# Side-chain requirements of a nanobody against a phage tail protein

The target is a phage tail protein from Enterobacterales, or possibly one domain of it, with the sequence: MNYKTTCGPYTIDLSSADGWARINGVKPETQKITPIGTGGSTNREPDNVKMEWMVDTDQPGRWVGLEYIKRNGKAILNAQWLQASMNAPRQYATYDCVKVK

The starting binder is a nanobody (VHH) with the sequence: EVQLVESGGGLVQPGGSLTLSCAASGFEVSGRSMAWYRQAPGKKRELVAGISSKGSKNYMDSVKGRFTISRDNAKNSVYLQMNSLRAEDTAVYYCARPGPREHGMDEKYHWGQGTLVTVSS

Co-folded model of the target and the binder:
């Protein structure tokens, strides 16, 4: 699939032949792809799909969880920064995604 | 099938040193983000040290200059060298990597059973 999108500070590239996304040029630590709804991705772009990634932050040992949701051509990215301490507040953000050509 | 097995813990006097080992199976530690966490009695688990896929390192402030995280790709292992140990370093130490994120759920770590470090005079 030759597809790239930006969602706030994240550039998501689905063009790699290994079937893994690149998030700001870096392969995620984990990837899970789940179809949603009745329509599906074409071989040109994703649609009706949830993609979930765990990626490094700029602080090694701290990770961010990313959830890309695209429904009927409209996509968002949810980000949640992992907190290993139960006393730390959760950080969370949602971004609209825009296709890049 | 991901497994992490920590070892190298023990009883040590203040000022002593220990090396913790984390043997990984079910994946390769090469090019992978890994971390050491610890949990003291009655406290919550906390990040001690992390190593990124490219080898960049991060340490909690209280261990900077005393602890060193490293990776040995040939042995598929991650290490924590602990020097100048203090009573407050007493904890169970866990090797960790992130698990899969799932929609609407808290994120999970993969980690092992831990190895106990006791620093006592």

The site combines a strand surface, which includes target E29, E52, M54, D56 and W63, with loops around target P60 and A84. In the starting design, binder S33, A35, P98 and Y109 surround target W63. CDR1 hydrogen-bonds to target E29 and D56, CDR2 and the framework lie against the loop from Q59 to R62, and CDR3 reaches across the strands to E67. Residues are numbered sequentially along each chain, without an antibody numbering scheme.

All structures and binding effects described here are computed rather than measured. The variants form a ranked series in which each round mutates the best design so far, called the reference, and is compared with it.

## CDR3 and the strand surface

Round 1 introduces R101K in CDR3, and the variant scores above the starting design. The arginine lies against target E52, M54, G65 and L66 and forms a salt bridge with E67. Lysine keeps the same packing partners but gives up the bridge, so that ion pair appears dispensable. A slimmer cationic side chain may fit this surface more easily, although the contacts alone do not explain the gain. The K101 design becomes the reference.

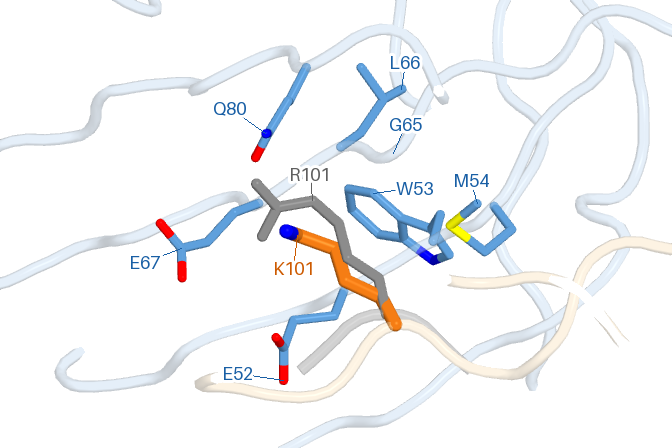
R101K is shown near target E52, M54, G65, L66 and E67, with the old side chain in gray, the new one in orange and target residues in blue. In every panel, a dashed line is a polar contact in that particular model; the text counts only contacts that most of the models share.

In round 2, the CDR3 mutation P98I scores far below the reference. Proline sits against target E29, M54 and W63, whereas the isoleucine variant cannot be placed reliably on the target. Both residues are nonpolar, which suggests that the position depends on proline's compact ring or its restraint of the backbone.

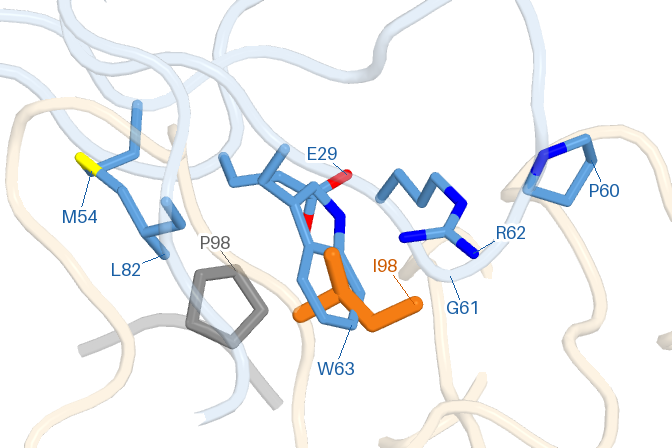
P98I is overlaid on the earlier design's pose, beside target E29, M54 and W63.

Round 3 tests Y109N, near the end of CDR3, and also scores far below the reference. The tyrosine ring covers target W63 and L82, and no dependable binding mode emerges without it. A short polar amide is probably a poor substitute for a broad ring against these hydrophobic side chains.

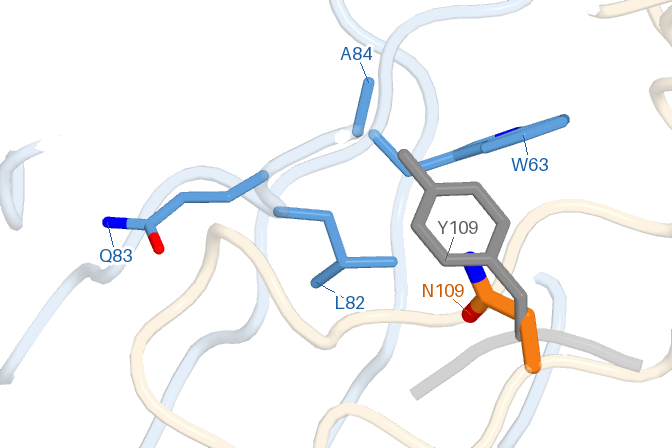
Y109N is superposed on the earlier pose, with target W63, L82, Q83 and A84.

The neighboring mutation K108E, in round 4, scores well below the reference. Lysine rests against target L82, presumably through its aliphatic stem, while the position of the glutamate variant is uncertain. The mutation both shortens that stem and reverses the charge, and either could matter in this version of the loop.

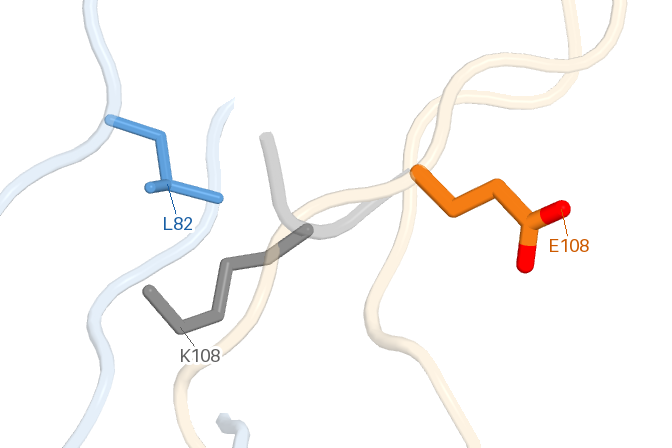
K108E is shown next to target L82.

## CDR1, CDR2 and the adjoining CDR3 positions

Round 5 combines G50Q in CDR2 with P100L in CDR3, and the pair scores far below the reference. Binder G50 only grazes target P60 and G61, and binder P100 is similarly marginal to target T30 and M54. The variant yields no trustworthy complex, and this round alone cannot assign the loss to either mutation.

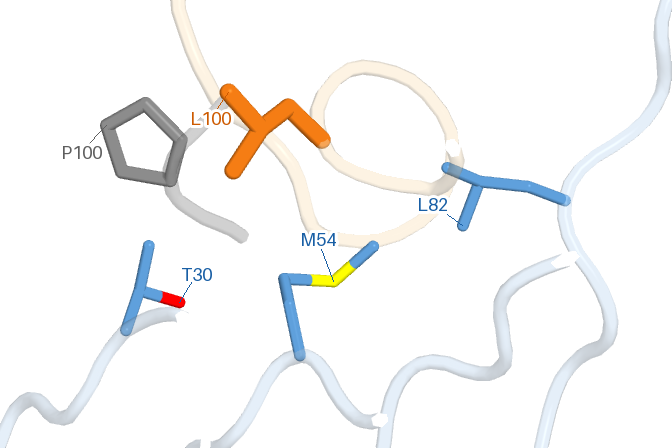
P100L is laid onto the earlier pose, near target T30, M54 and L82.

Round 6 pairs P100L with the CDR2 mutation S56G and scores about level with the reference, so neither is carried forward. Glycine brushes target P60 much as serine does, and leucine at position 100 finds no lasting partner. Both positions seem peripheral. Because P100L is tolerated here, G50Q becomes the likelier cause of the previous loss.

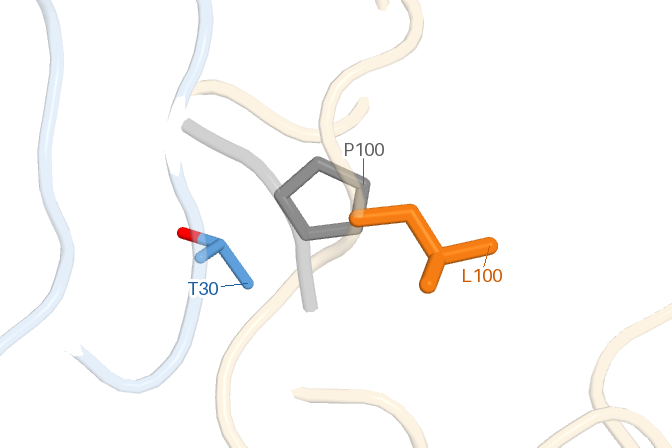
P100L is shown beside target T30.

With N58V in CDR2 and Y109N in CDR3, round 7 scores far below the reference. Binder N58 lies along target Q59 and P60 and hydrogen-bonds to the P60 backbone, which a valine side chain cannot do. The variant has no reliable placement, but Y109N has that effect by itself, so the cost of N58V remains unknown.

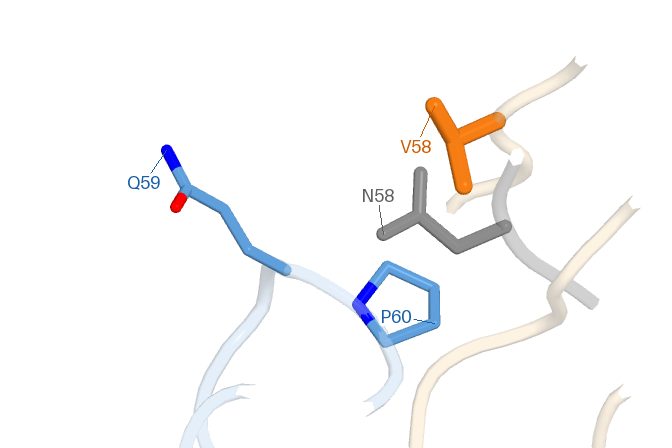
N58V is shown with target Q59 and P60.

Round 8 makes S33R in CDR1 and K101Q in CDR3, and the result scores far below the reference. The small serine fits against target W63 and hydrogen-bonds to both D56 and W63, while the lysine lies over the target's strands near E52 and M54. No clear binding mode is predicted after the change. Arginine may crowd the serine's niche, and glutamine removes a positive charge beside an acidic residue, but the two effects cannot be separated.

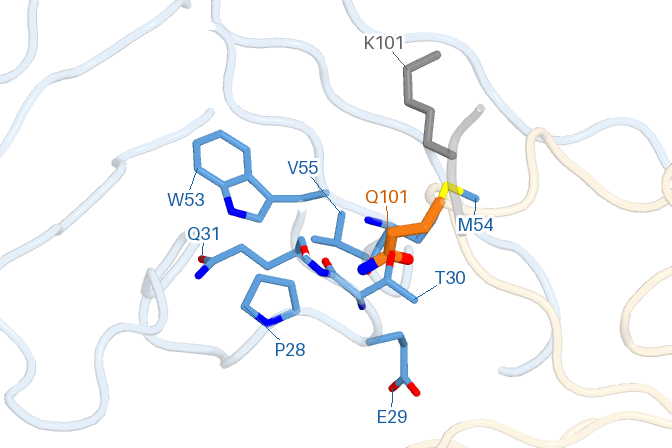
K101Q is overlaid on the earlier pose, with target residues including E29, T30, W53 and M54.

In round 9, G99Y in CDR3 scores well below the reference. The glycine makes only glancing contact with target T30 and M54, yet the tyrosine variant cannot be positioned with confidence. Lying between two prolines, this glycine may permit a backbone turn that other residues resist, or there may simply be no room for a ring.

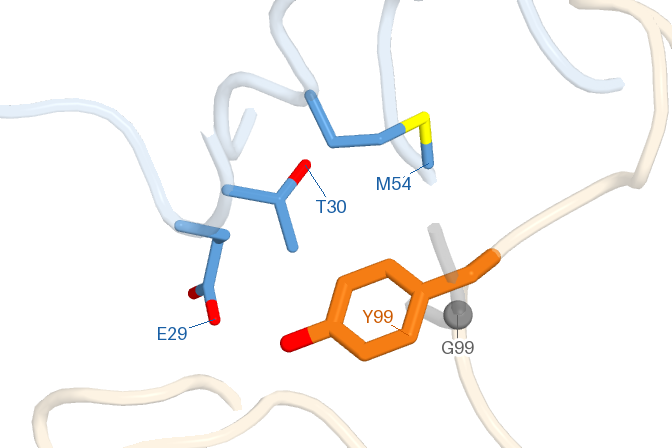
G99Y is shown near target E29, T30 and M54.

Round 10 changes CDR2 alone, through G50T, and scores far below the reference. Glycine's light contact with target P60 and G61 gives way to an ill-defined complex. Threonine here and glutamine in round 5 both accompany large losses, which suggests that the absence of a side chain lets the target loop approach closely.

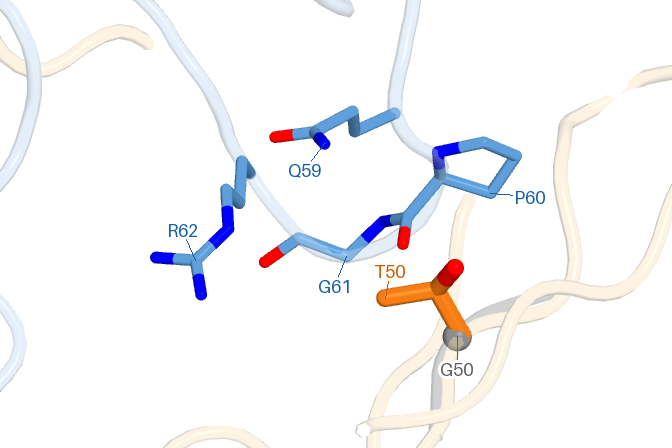
G50T is superposed on the earlier pose, against target Q59, P60, G61 and R62.

Two histidines enter in round 11, S33H in CDR1 and N58H in CDR2, and the variant scores far below the reference. The original residues hydrogen-bond to target D56 and W63 and to the P60 backbone, respectively, and the variant has no dependable placement. Histidine can also form hydrogen bonds, but its ring may not match the spacing at one or both sites. The reference still carries only R101K.

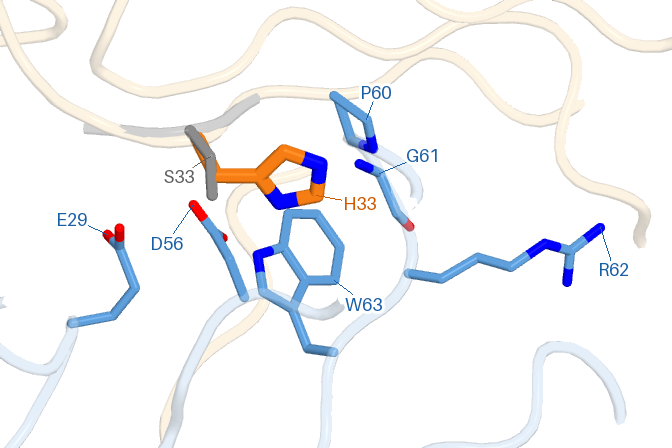
S33H is laid onto the earlier pose, near target E29, D56, P60 and W63.

## The middle and end of CDR3

Round 12 joins E107F to K108E in CDR3, and the pair scores far above the reference. Binder E107 has only a faint contact with target M86. Phenylalanine instead settles against target E52, M54, G65, L66, Q80 and L82, and its backbone hydrogen-bonds to R90. This patch plausibly suits an aromatic ring because target G65 leaves a hollow between the nonpolar M54 and L82. Binder residue 108, formerly resting on target L82, now only skims M54, L82 and R90.

Contacts also change elsewhere. Binder A35 reaches target G61, binder R45 meets target A84, and the binder S53 backbone hydrogen-bonds to target D56, while binder K44 and N58 release target S85 and Q59, respectively. The variant differs from that of round 4 only by E107F, which points to phenylalanine as the source of the gain. Whether E108 helps or is merely tolerated is unresolved. Both mutations pass into the new reference.

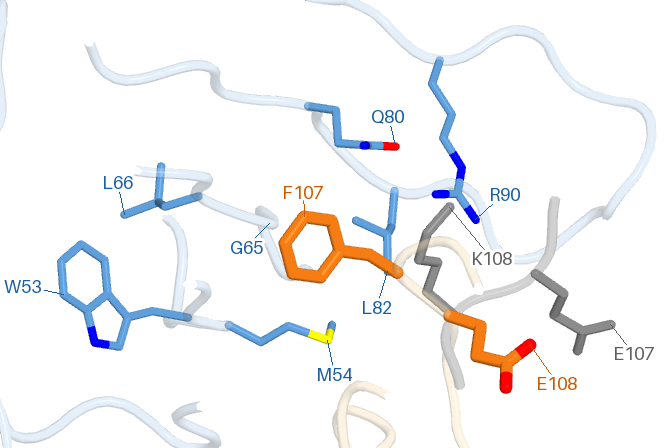
E107F and K108E are shown with the old binder laid onto the new pose, among target M54, G65, L66, Q80, L82 and R90.

In round 13, E102Q in CDR3 scores essentially the same as the reference and is not retained. Glutamate and glutamine each make only slight contact with target K32. Although opposite charges are close in the reference, their attraction seems to contribute little.

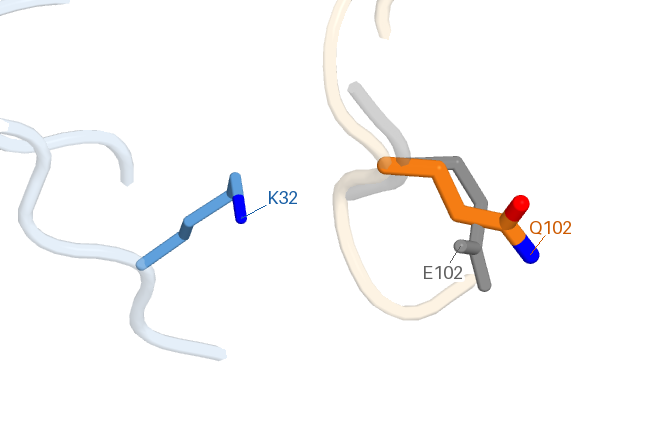
E102Q is shown beside target K32.

Round 14 applies F107Y and E108R, which together score far below the reference. Tyrosine stays on target M54, G65 and L82 but loses E52, L66, Q80 and the backbone hydrogen bond to R90. Arginine, like the glutamate it replaces, remains marginal, here near target L82 and M86. Binder S53, A96 and P98 also lose contacts, and a new salt bridge from binder K101 to target E67 does not make up the difference. The added hydroxyl may keep the ring from seating fully, although the charge reversal near target R90 could also be responsible.

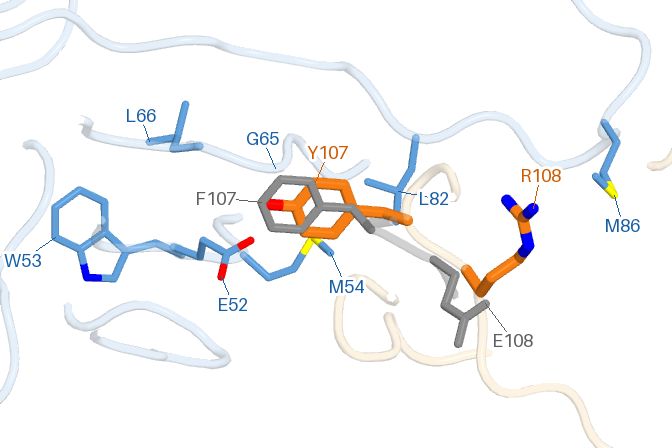
F107Y and E108R are shown with target E52, M54, G65, L66, L82 and M86.

## The surroundings of target W63 and M54

Round 15 brings together S33T in CDR1 and P98I in CDR3 and scores far below the reference. The nanobody adopts a different pose. Threonine still touches target W63 but lacks serine's hydrogen bonds to E29, D56 and W63, and isoleucine lies on target W63 and A84, leaving proline's partners E29 and M54. Since P98I is already costly in round 2, the separate effect of threonine is unclear.

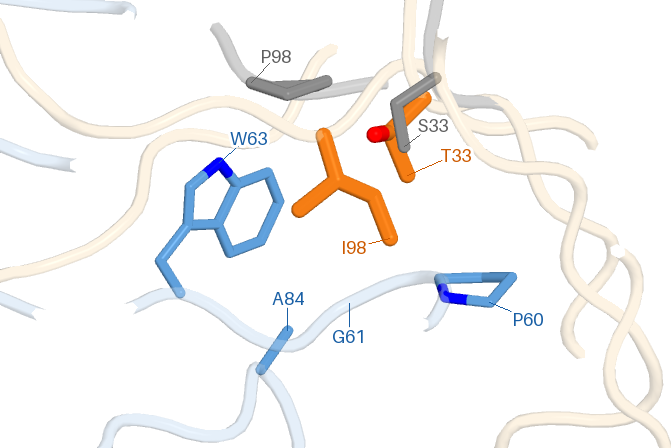
S33T and P98I are shown with the old binder overlaid on the new pose, near target P60, G61, W63 and A84.

The CDR3 mutation Y109W, in round 16, scores well below the reference. Tryptophan keeps tyrosine's partners, target W63 and L82, so the differences lie elsewhere. Binder S33 loses its packing against target E29 and its hydrogen bond to W63, and binder S53 loses its backbone bond to target D56. In exchange, binder R97 forms a salt bridge with target E29 and binder N58 regains target Q59. The larger ring seems to disturb the fit around W63, and together with round 3 this suggests that tyrosine is close to the preferred size.

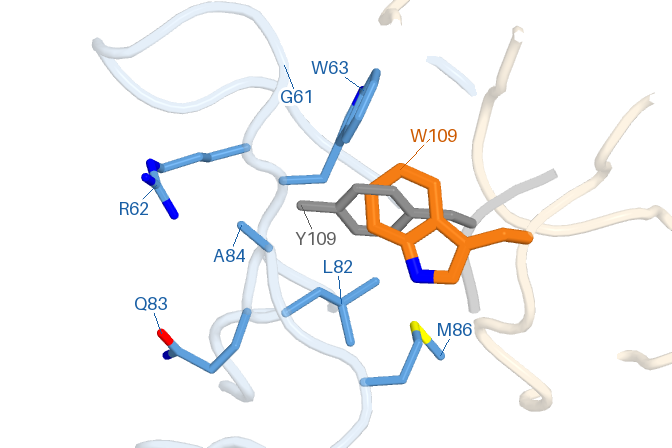
Y109W is shown among target R62, W63, L82 and A84.

Round 17 introduces S33W and P98L, and this combination scores far below the reference. Serine and proline both adjoin target E29 and W63, and replacing them leaves no credible model of the complex. Crowding is a reasonable inference, as is the loss of serine's hydroxyl or proline's rigidity, but neither mutation is tested alone.

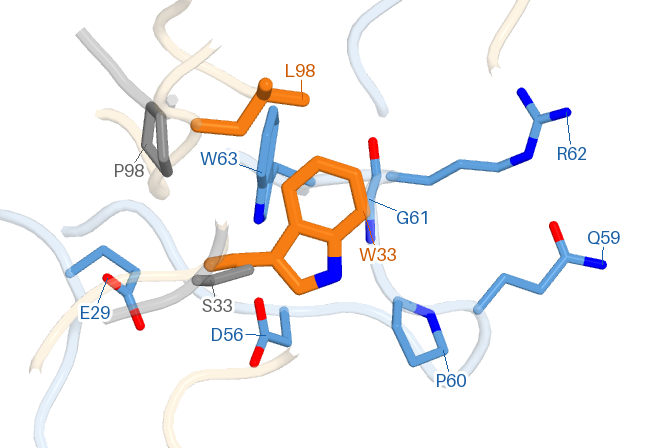
S33W and P98L are superposed on the earlier pose, with target E29, D56, P60 and W63.

In round 18, the CDR3 pair G99Y and K101W scores far below the reference. Binder G99 still skirts target T30 and M54, while binder K101 in this reference lies against target K32 and E52 and forms a salt bridge with E52. The variant's placement is uncertain. Tryptophan cannot supply that ion pair, but G99Y causes a large loss by itself in round 9 and may be sufficient here.

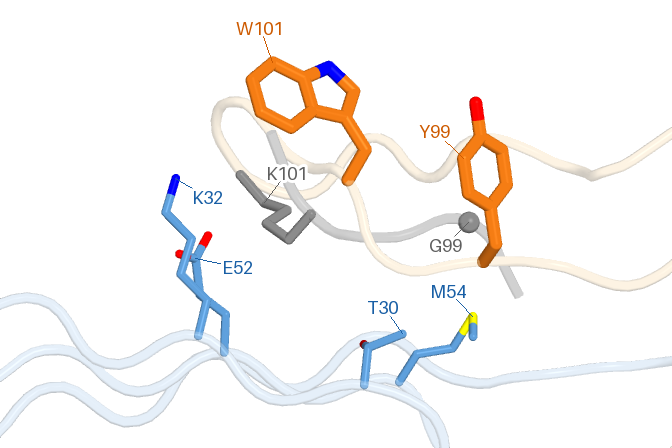
K101W and G99Y are shown near target T30, K32, E52 and M54.

Round 19 couples P98I with D106G, both in CDR3, and scores far below the reference. Binder D106 hydrogen-bonds to target Q80 and forms a salt bridge with R90, whereas glycine only brushes M54, L82 and R90. Isoleucine again trades target E29 and M54 for A84 while staying on W63. The pose shifts, bringing binder P100 onto target T30 and M54 and binder M105 onto target G65, as binder R32 and S33 let go of target E29. Losing the aspartate is plausibly harmful, but its effect cannot be separated from that of P98I.

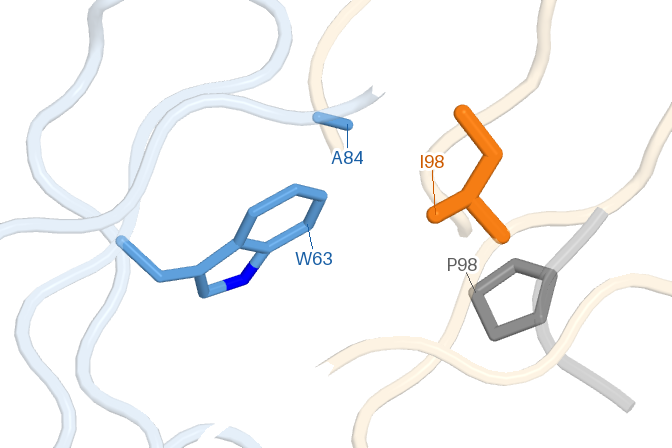
P98I is shown with the old binder laid onto the new pose, beside target W63 and A84.

## The interface as a whole

The best design is that of round 12, which carries R101K, E107F and K108E. It scores far above the starting design, and its interface is predicted with confidence.

Its sequence is: EVQLVESGGGLVQPGGSLTLSCAASGFEVSGRSMAWYRQAPGKKRELVAGISSKGSKNYMDSVKGRFTISRDNAKNSVYLQMNSLRAEDTAVYYCARPGPKEHGMDFEYHWGQGTLVTVSS

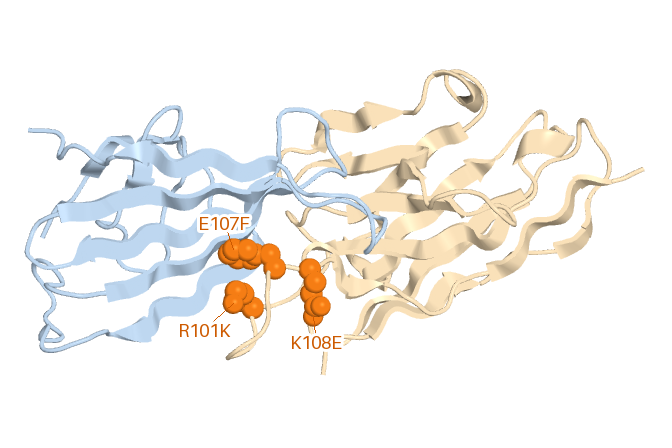
The whole final complex is shown with the target in pale blue, the binder in pale orange and the side chains that differ from the start as orange spheres.

The predictions favor a binder that covers two adjacent nonpolar areas of the target. Phenylalanine at binder position 107 suits the patch formed by target M54, G65 and L82, while proline at 98 and tyrosine at 109 fit around target W63, supported by binder A35 and A96. Polar contacts border this core. Binder R32, S33 and S53 provide hydrogen bonds around target E29 and D56, binder Y37 and N58 hold the backbone of the target's P60 loop, and binder K101 and D106 pair with target E52 and R90, respectively. Lysine is preferred to arginine at 101 in the starting background, whereas the case for S33, N58 and D106 rests on modelled contacts and paired mutations.

The predictions disfavor adding side chains at binder G50 or G99, replacing P98 with a branched aliphatic residue, and either shrinking or enlarging Y109. Larger residues at 33 and tyrosine at 107 are also suspect, though they appear only in combination, and glutamate at 108 fares well only alongside F107. Binder positions 56, 100 and 102 tolerate the mutations tried and appear to offer the most freedom.